# A nanobody against a Nitrosomonas DOMON domain protein

The target is a DOMON domain-containing protein from Nitrosomonas, possibly one domain of a longer chain.

Target sequence: MKKLYLFVLLSLFSITSQAAGQFDGIYMISINGSVTNYVTLHENANTSQMIAAIIDPDPDTTWMALSGTRIGNTATFATIAGASAMDISLNIRADFNSNNPNPTATIISCVDGVNYSCRFPAGTTLNMIKIF

Starting nanobody: QVQLVESGGGLVQAGGSLKVSCAASGRTVDIYAYAWFRQAPGKEREFVSGIEWDGNAKYADSVKGRFTISRDNTKNTVSLQMDSLKPEDTAVYYCAANFGGFGYSWNLDKLRYWGQGTQVTVSS

Modelled complex:
Amino acid sequence: MKKLYLFVLLSLFSITSQAAGQFDGIYMISINGSVTNYVTLHENANTSQMIAAIIDPDPDTTWMALSGTRIGNTATFATIAGASAMDISLNIRADFNSNNPNPTATIISCVDGVNYSCRFPAGTTLNMIKIF
Amino acid sequence: QVQLVESGGGLVQAGGSLKVSCAASGRTVDIYAYAWFRQAPGKEREFVSGIEWDGNAKYADSVKGRFTISRDNTKNTVSLQMDSLKPEDTAVYYCAANFGGFGYSWNLDKLRYWGQGTQVTVSS
């Protein structure tokens, strides 16, 4: 009974466990074949918290930091208040496909700020291409 | 490097029409929003019209109904058709572009990529 219970617990843990940092890296974001941004992703090994930094590649760029969590191959991110050159509020879902290294990003919501307008409406899907 | 070059300015009589165009060139970005601004002598540069990547257009109240913005994604150009022109439309017209981010701005202090401008003069 204890051995079977332990085996079942280990099996459940293995099913739900994903390696921290598996999706860490630098990604290009593109639409219509054009690169719009770069994003860096980092997952904390101890907490399943993720940080994303979105950076335009041109000088004098806009930037935005987001925090999120990952469950399996899906992560959700929201803008960190006060950690952005843009005053929009953005919520994104990233879907990582273990059989395809290129995730997709879906805009869940975006709210205009005083100084900046959202580029992408809710429901927009963008390609993420891991480059590093 | 991105360059924006305006063309099509000139002299026109009040009530007339004119089309200004802006060609974008450069190696790195798909332009997601174009805007037209104008600056009359001794005045601040002001927003005239903008067009987003999906074709959604905005207009300043002073030009709404008279001006039409459009873009040609195959040529990387944006145009402003100006009808029913008035002497107060006389200005240097500037093209601007926004390439970056999950957000953009039409505020003057946030726009980095500008053309050199084209003069539009509307005579009485």

The site combines strands bearing Ile29, Thr36 and Ile54 with loops around Asp58 and Arg119, and the nanobody reaches it mainly through CDR3. Numbering runs sequentially along each chain, without an antibody scheme.

Every structure and outcome here is a model's prediction, untested by experiment. Each mutant is made from, and compared with, the incumbent, the best design so far.

## The flanks of CDR3

Problem: Where does F99Y stand against the starting design?

Solution: Ahead in predicted binding, so it becomes the incumbent. Binder Phe99 offers only a backbone hydrogen bond to target Arg119. Tyrosine instead hydrogen-bonds to the backbone of target Val35 and Thr36 and packs against Thr36 and Asp56 to Asp58. Its hydroxyl plausibly anchors the ring on this polar surface.

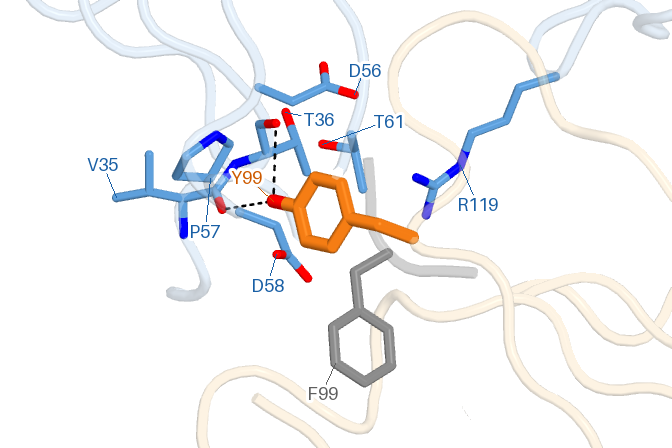
F99Y near target Val35, Thr36 and Asp56 to Asp58, with the old side chain gray, the new one orange and target residues blue. The close-ups each come from a single predicted structure, whose polar contacts are dashed; a bond that most other predictions lack is treated as absent in the text.

Problem: Does Y99F+R112Q outperform the incumbent?

Solution: No, they are predicted to perform alike, and the incumbent stays. Binder Phe99 gives up tyrosine's hydrogen bonds, and Gln112 touches target Asp60 without arginine's salt bridge. Binder Arg27 gains contact with target Pro57, but the contacts do not clearly explain the tie.

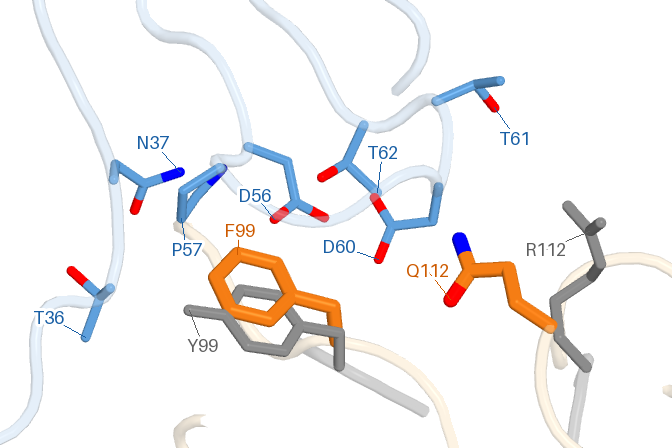
Y99F+R112Q near target Thr36, Asp56, Pro57 and Asp60.

## The middle of CDR3

Problem: Does S105W improve or worsen binding?

Solution: It greatly worsens predicted binding. Binder Ser105 hydrogen-bonds to the backbone of target Asn115 and rests against Tyr116. With tryptophan, the model cannot place the nanobody reliably, perhaps because the ring lacks room.

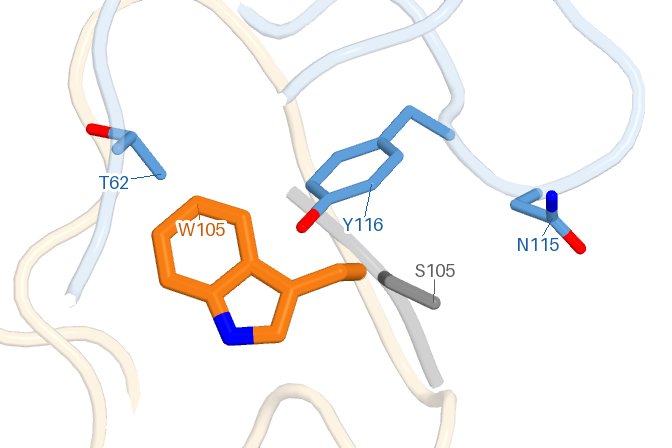
S105W near target Asn115 and Tyr116.

Problem: Will G103I let the binder engage more strongly?

Solution: No, less strongly, by prediction. Binder Gly103 only grazes the target, whereas isoleucine packs against its Met86, Ile88 and Tyr116. But binder Tyr99 loses its packing on target Thr36, and binder Asn107 its hydrogen bond to target Asn115. Filling this space may displace the loop.

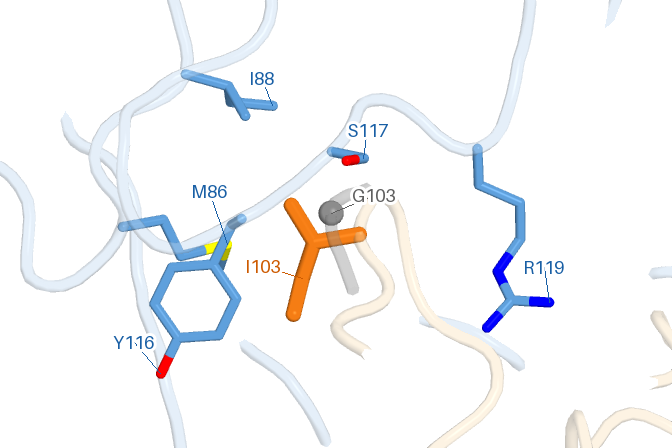
G103I near target Met86, Ile88 and Tyr116.

Problem: How would you characterise the outcome of Y104S?

Solution: Predicted binding is impaired. Binder Tyr104 lies across target Ser117, Cys118 and Arg119. Serine keeps the backbone hydrogen bond to Ser117 but packs only against Arg119, suggesting that the ring's broad surface matters.

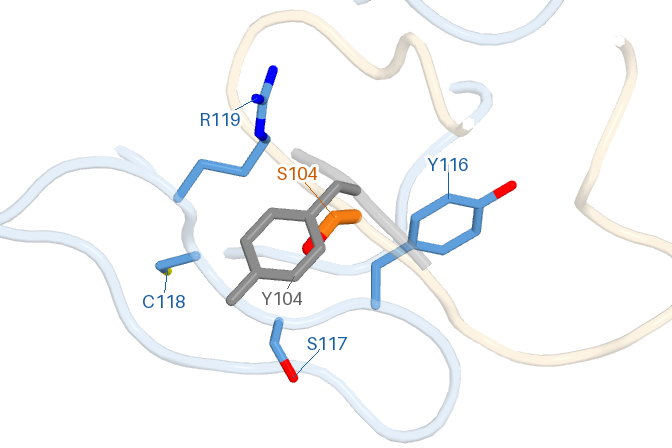
Y104S near target Ser117, Cys118 and Arg119.

Problem: Where does G100A stand against the incumbent?

Solution: Level in predicted binding, so it is not kept. Like glycine, binder Ala100 hydrogen-bonds through its backbone to target Arg119. It adds packing there, to no evident benefit.

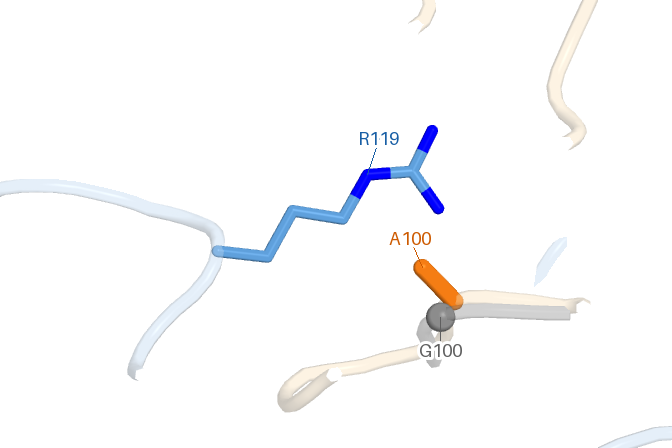
G100A beside target Arg119.

Problem: Does G101D outperform the incumbent?

Solution: No, it is predicted to underperform. Binder Asp101 keeps glycine's backbone bond to target Arg119 and adds hydrogen bonds to Asn37 and Thr62, but sits close to target Asp56. Repulsion between the acids may outweigh the gains, and CDR1 also loses contacts with target Ser34.

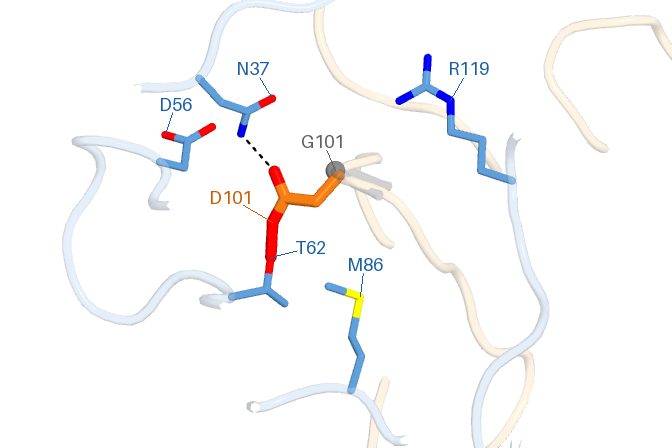
G101D near target Asn37, Asp56, Thr62 and Arg119.

Problem: Is S105N a change for better or worse?

Solution: Much worse, the model predicts. Asparagine keeps serine's contacts, yet binder Asn107, Lys110 and Tyr113 lose theirs with target Asn115, Tyr116 and Asp58, respectively. Taken with tryptophan, this suggests that position 105 needs a small side chain.

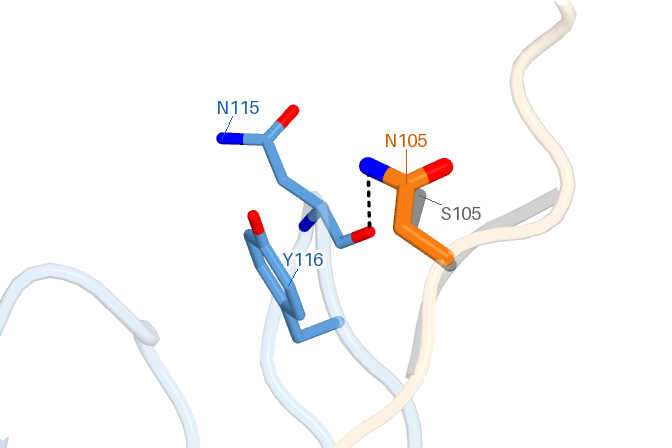
S105N near target Asn115 and Tyr116.

## CDR1, CDR2 and the target's Asn115 loop

Problem: Will D30T+K58Y make the binder engage more strongly?

Solution: No, about as strongly in the model, so neither is kept. Binder Thr30 loses aspartate's hydrogen bond to target Ser34. Binder Lys58 only brushes target Ser117, and tyrosine finds no lasting contact. Both positions seem peripheral.

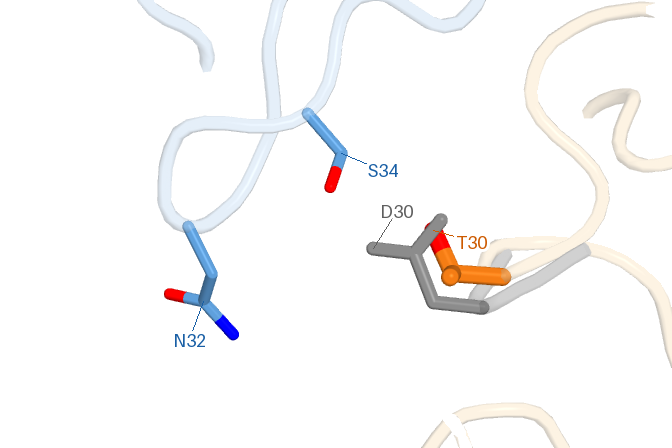
D30T near target Asn32 and Ser34.

Problem: What is the outcome of Y104R?

Solution: Severely impaired predicted binding. Binder Arg104 retains the backbone bond and packing with target Ser117, but loses tyrosine's packing on Cys118 and Arg119. Like serine, it lacks the ring, and its positive charge may also be unwelcome near target Arg119.

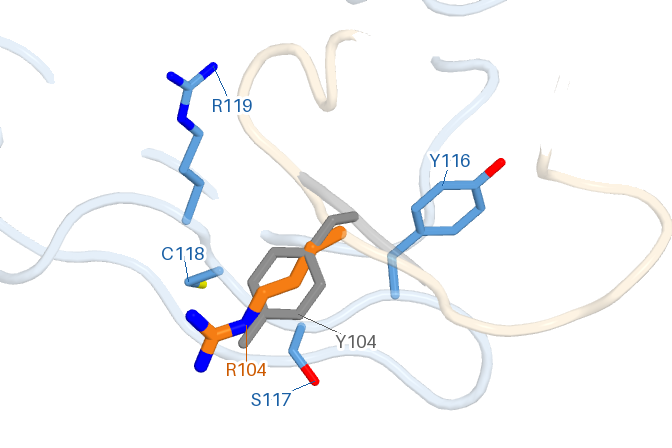
Y104R near target Ser117, Cys118 and Arg119.

Problem: Where does E52T+N107K stand against the incumbent?

Solution: Ahead in predicted binding, and both mutations are carried forward. Binder Thr52 gives up glutamate's salt bridge to target Arg119, while Lys107 packs against target Asn115 in place of asparagine's hydrogen bond. Binder Phe102 newly reaches target Met64, so the loop may sit better, but neither mutation can be credited alone.

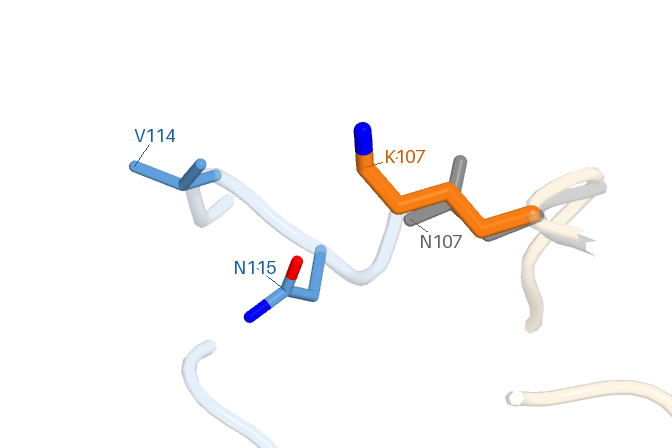
N107K near target Val114 and Asn115.

## Around the target's Arg119 and Asp56

Problem: Does G100Q+G103Y outperform the incumbent?

Solution: No, it underperforms in the model. Binder Gln100 keeps the backbone bond to target Arg119 and adds packing. Binder Tyr103 packs against target Met86, Ile88 and Tyr116 and hydrogen-bonds to Asp56 and Thr62. The effects cannot be separated, though bulk at 103 again accompanies a setback, as with isoleucine.

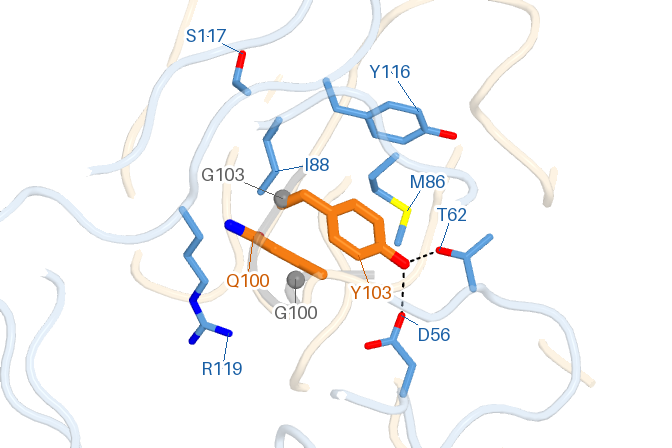
G100Q+G103Y near target Asp56, Thr62, Met86, Ile88, Tyr116 and Arg119.

Problem: Does G100A improve or worsen binding on this incumbent?

Solution: It improves predicted binding and is kept. The backbone bond to target Arg119 persists, and binder Tyr113 gains packing on target Asp58. Alanine may steady the loop by limiting its flexibility. The same mutation is neutral without E52T+N107K, so its value appears to depend on context.

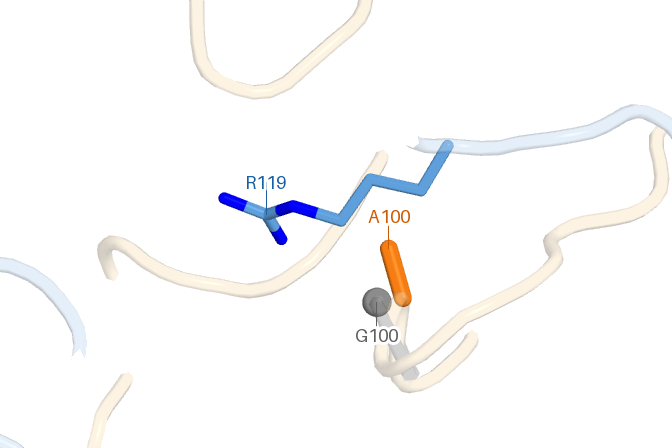
G100A beside target Arg119.

Problem: Will Y34M+W53R let the binder engage more strongly?

Solution: No, predicted binding is about as strong, and the incumbent stays. Binder position 34 has no stable target contact either way. Binder Arg53 packs against target Arg119, as tryptophan does, and adds hydrogen bonds to target Ser34 and the Val35 backbone. Binder Asp54 gains a salt bridge to Arg119, but repulsion between the arginines may offset these gains.

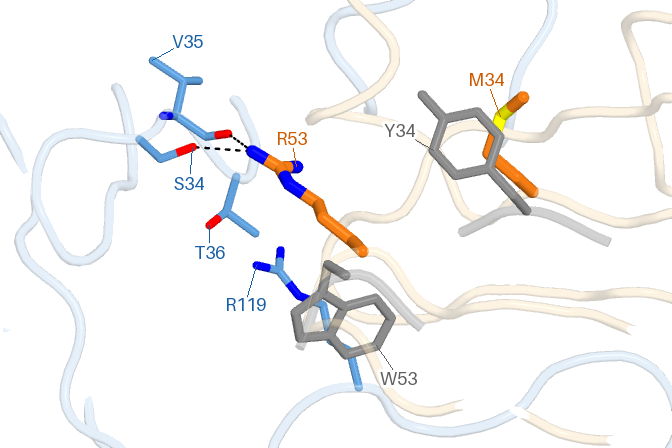
Y34M+W53R near target Ser34, Val35 and Arg119.

Problem: How would you characterise Y99R+Y113N?

Solution: Predicted binding is essentially unchanged, so neither is kept. Binder Arg99 trades tyrosine's bonds to the target strand for a salt bridge to Asp56 and a hydrogen bond to the Asp60 backbone. Binder Asn113 touches target Pro59 instead of Asp58. A positive charge suits this acidic loop, perhaps balancing what is lost.

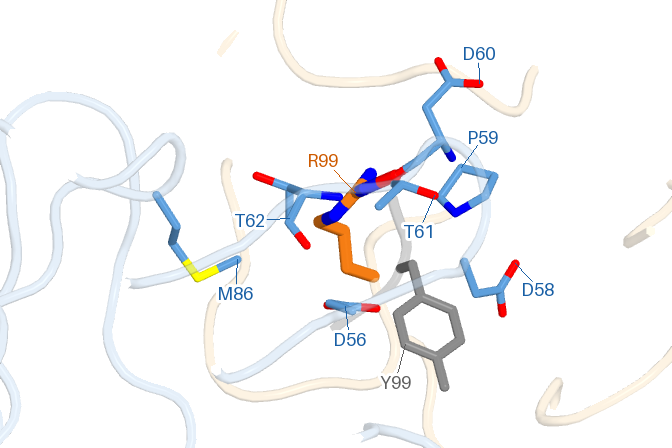
Y99R near target Asp56, Pro59, Asp60 and Thr62.

## The whole interface

The best design carries E52T+F99Y+G100A+N107K. It is predicted to bind far better than the start, with a confidently modelled interface.

Final nanobody: QVQLVESGGGLVQAGGSLKVSCAASGRTVDIYAYAWFRQAPGKEREFVSGITWDGNAKYADSVKGRFTISRDNTKNTVSLQMDSLKPEDTAVYYCAANYAGFGYSWKLDKLRYWGQGTQVTVSS

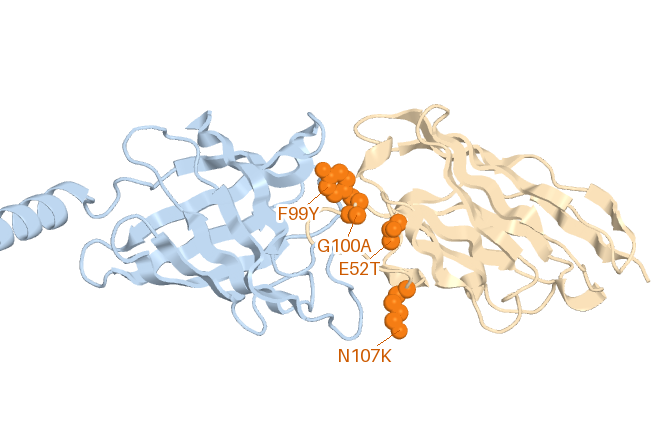
The final complex, with the target pale blue, the binder pale orange and side chains that differ from the start as orange spheres.

What does this target want? The predictions favor a CDR3 whose backbone hydrogen-bonds to target Ser117 and Arg119. Binder Phe102 sits in a largely hydrophobic pocket including target Ile29, Ile54, Met64, Leu90 and Phe120. It looks central, although no mutant tests it.

Around it, the predictions favor the binder's tyrosine ring at 104, a small serine at 105 and glycines at 101 and 103. Tyrosine at 99 helps, though phenylalanine or arginine ties with it when paired with another mutation. Thr52 and Lys107 help as a pair, and alanine at 100 helps alongside them.

They disfavor bulk at binder positions 103 and 105, an acid at 101 beside target Asp56, and serine or arginine at 104. Extra contacts at one position count for little if the rest of the loop loses its fit.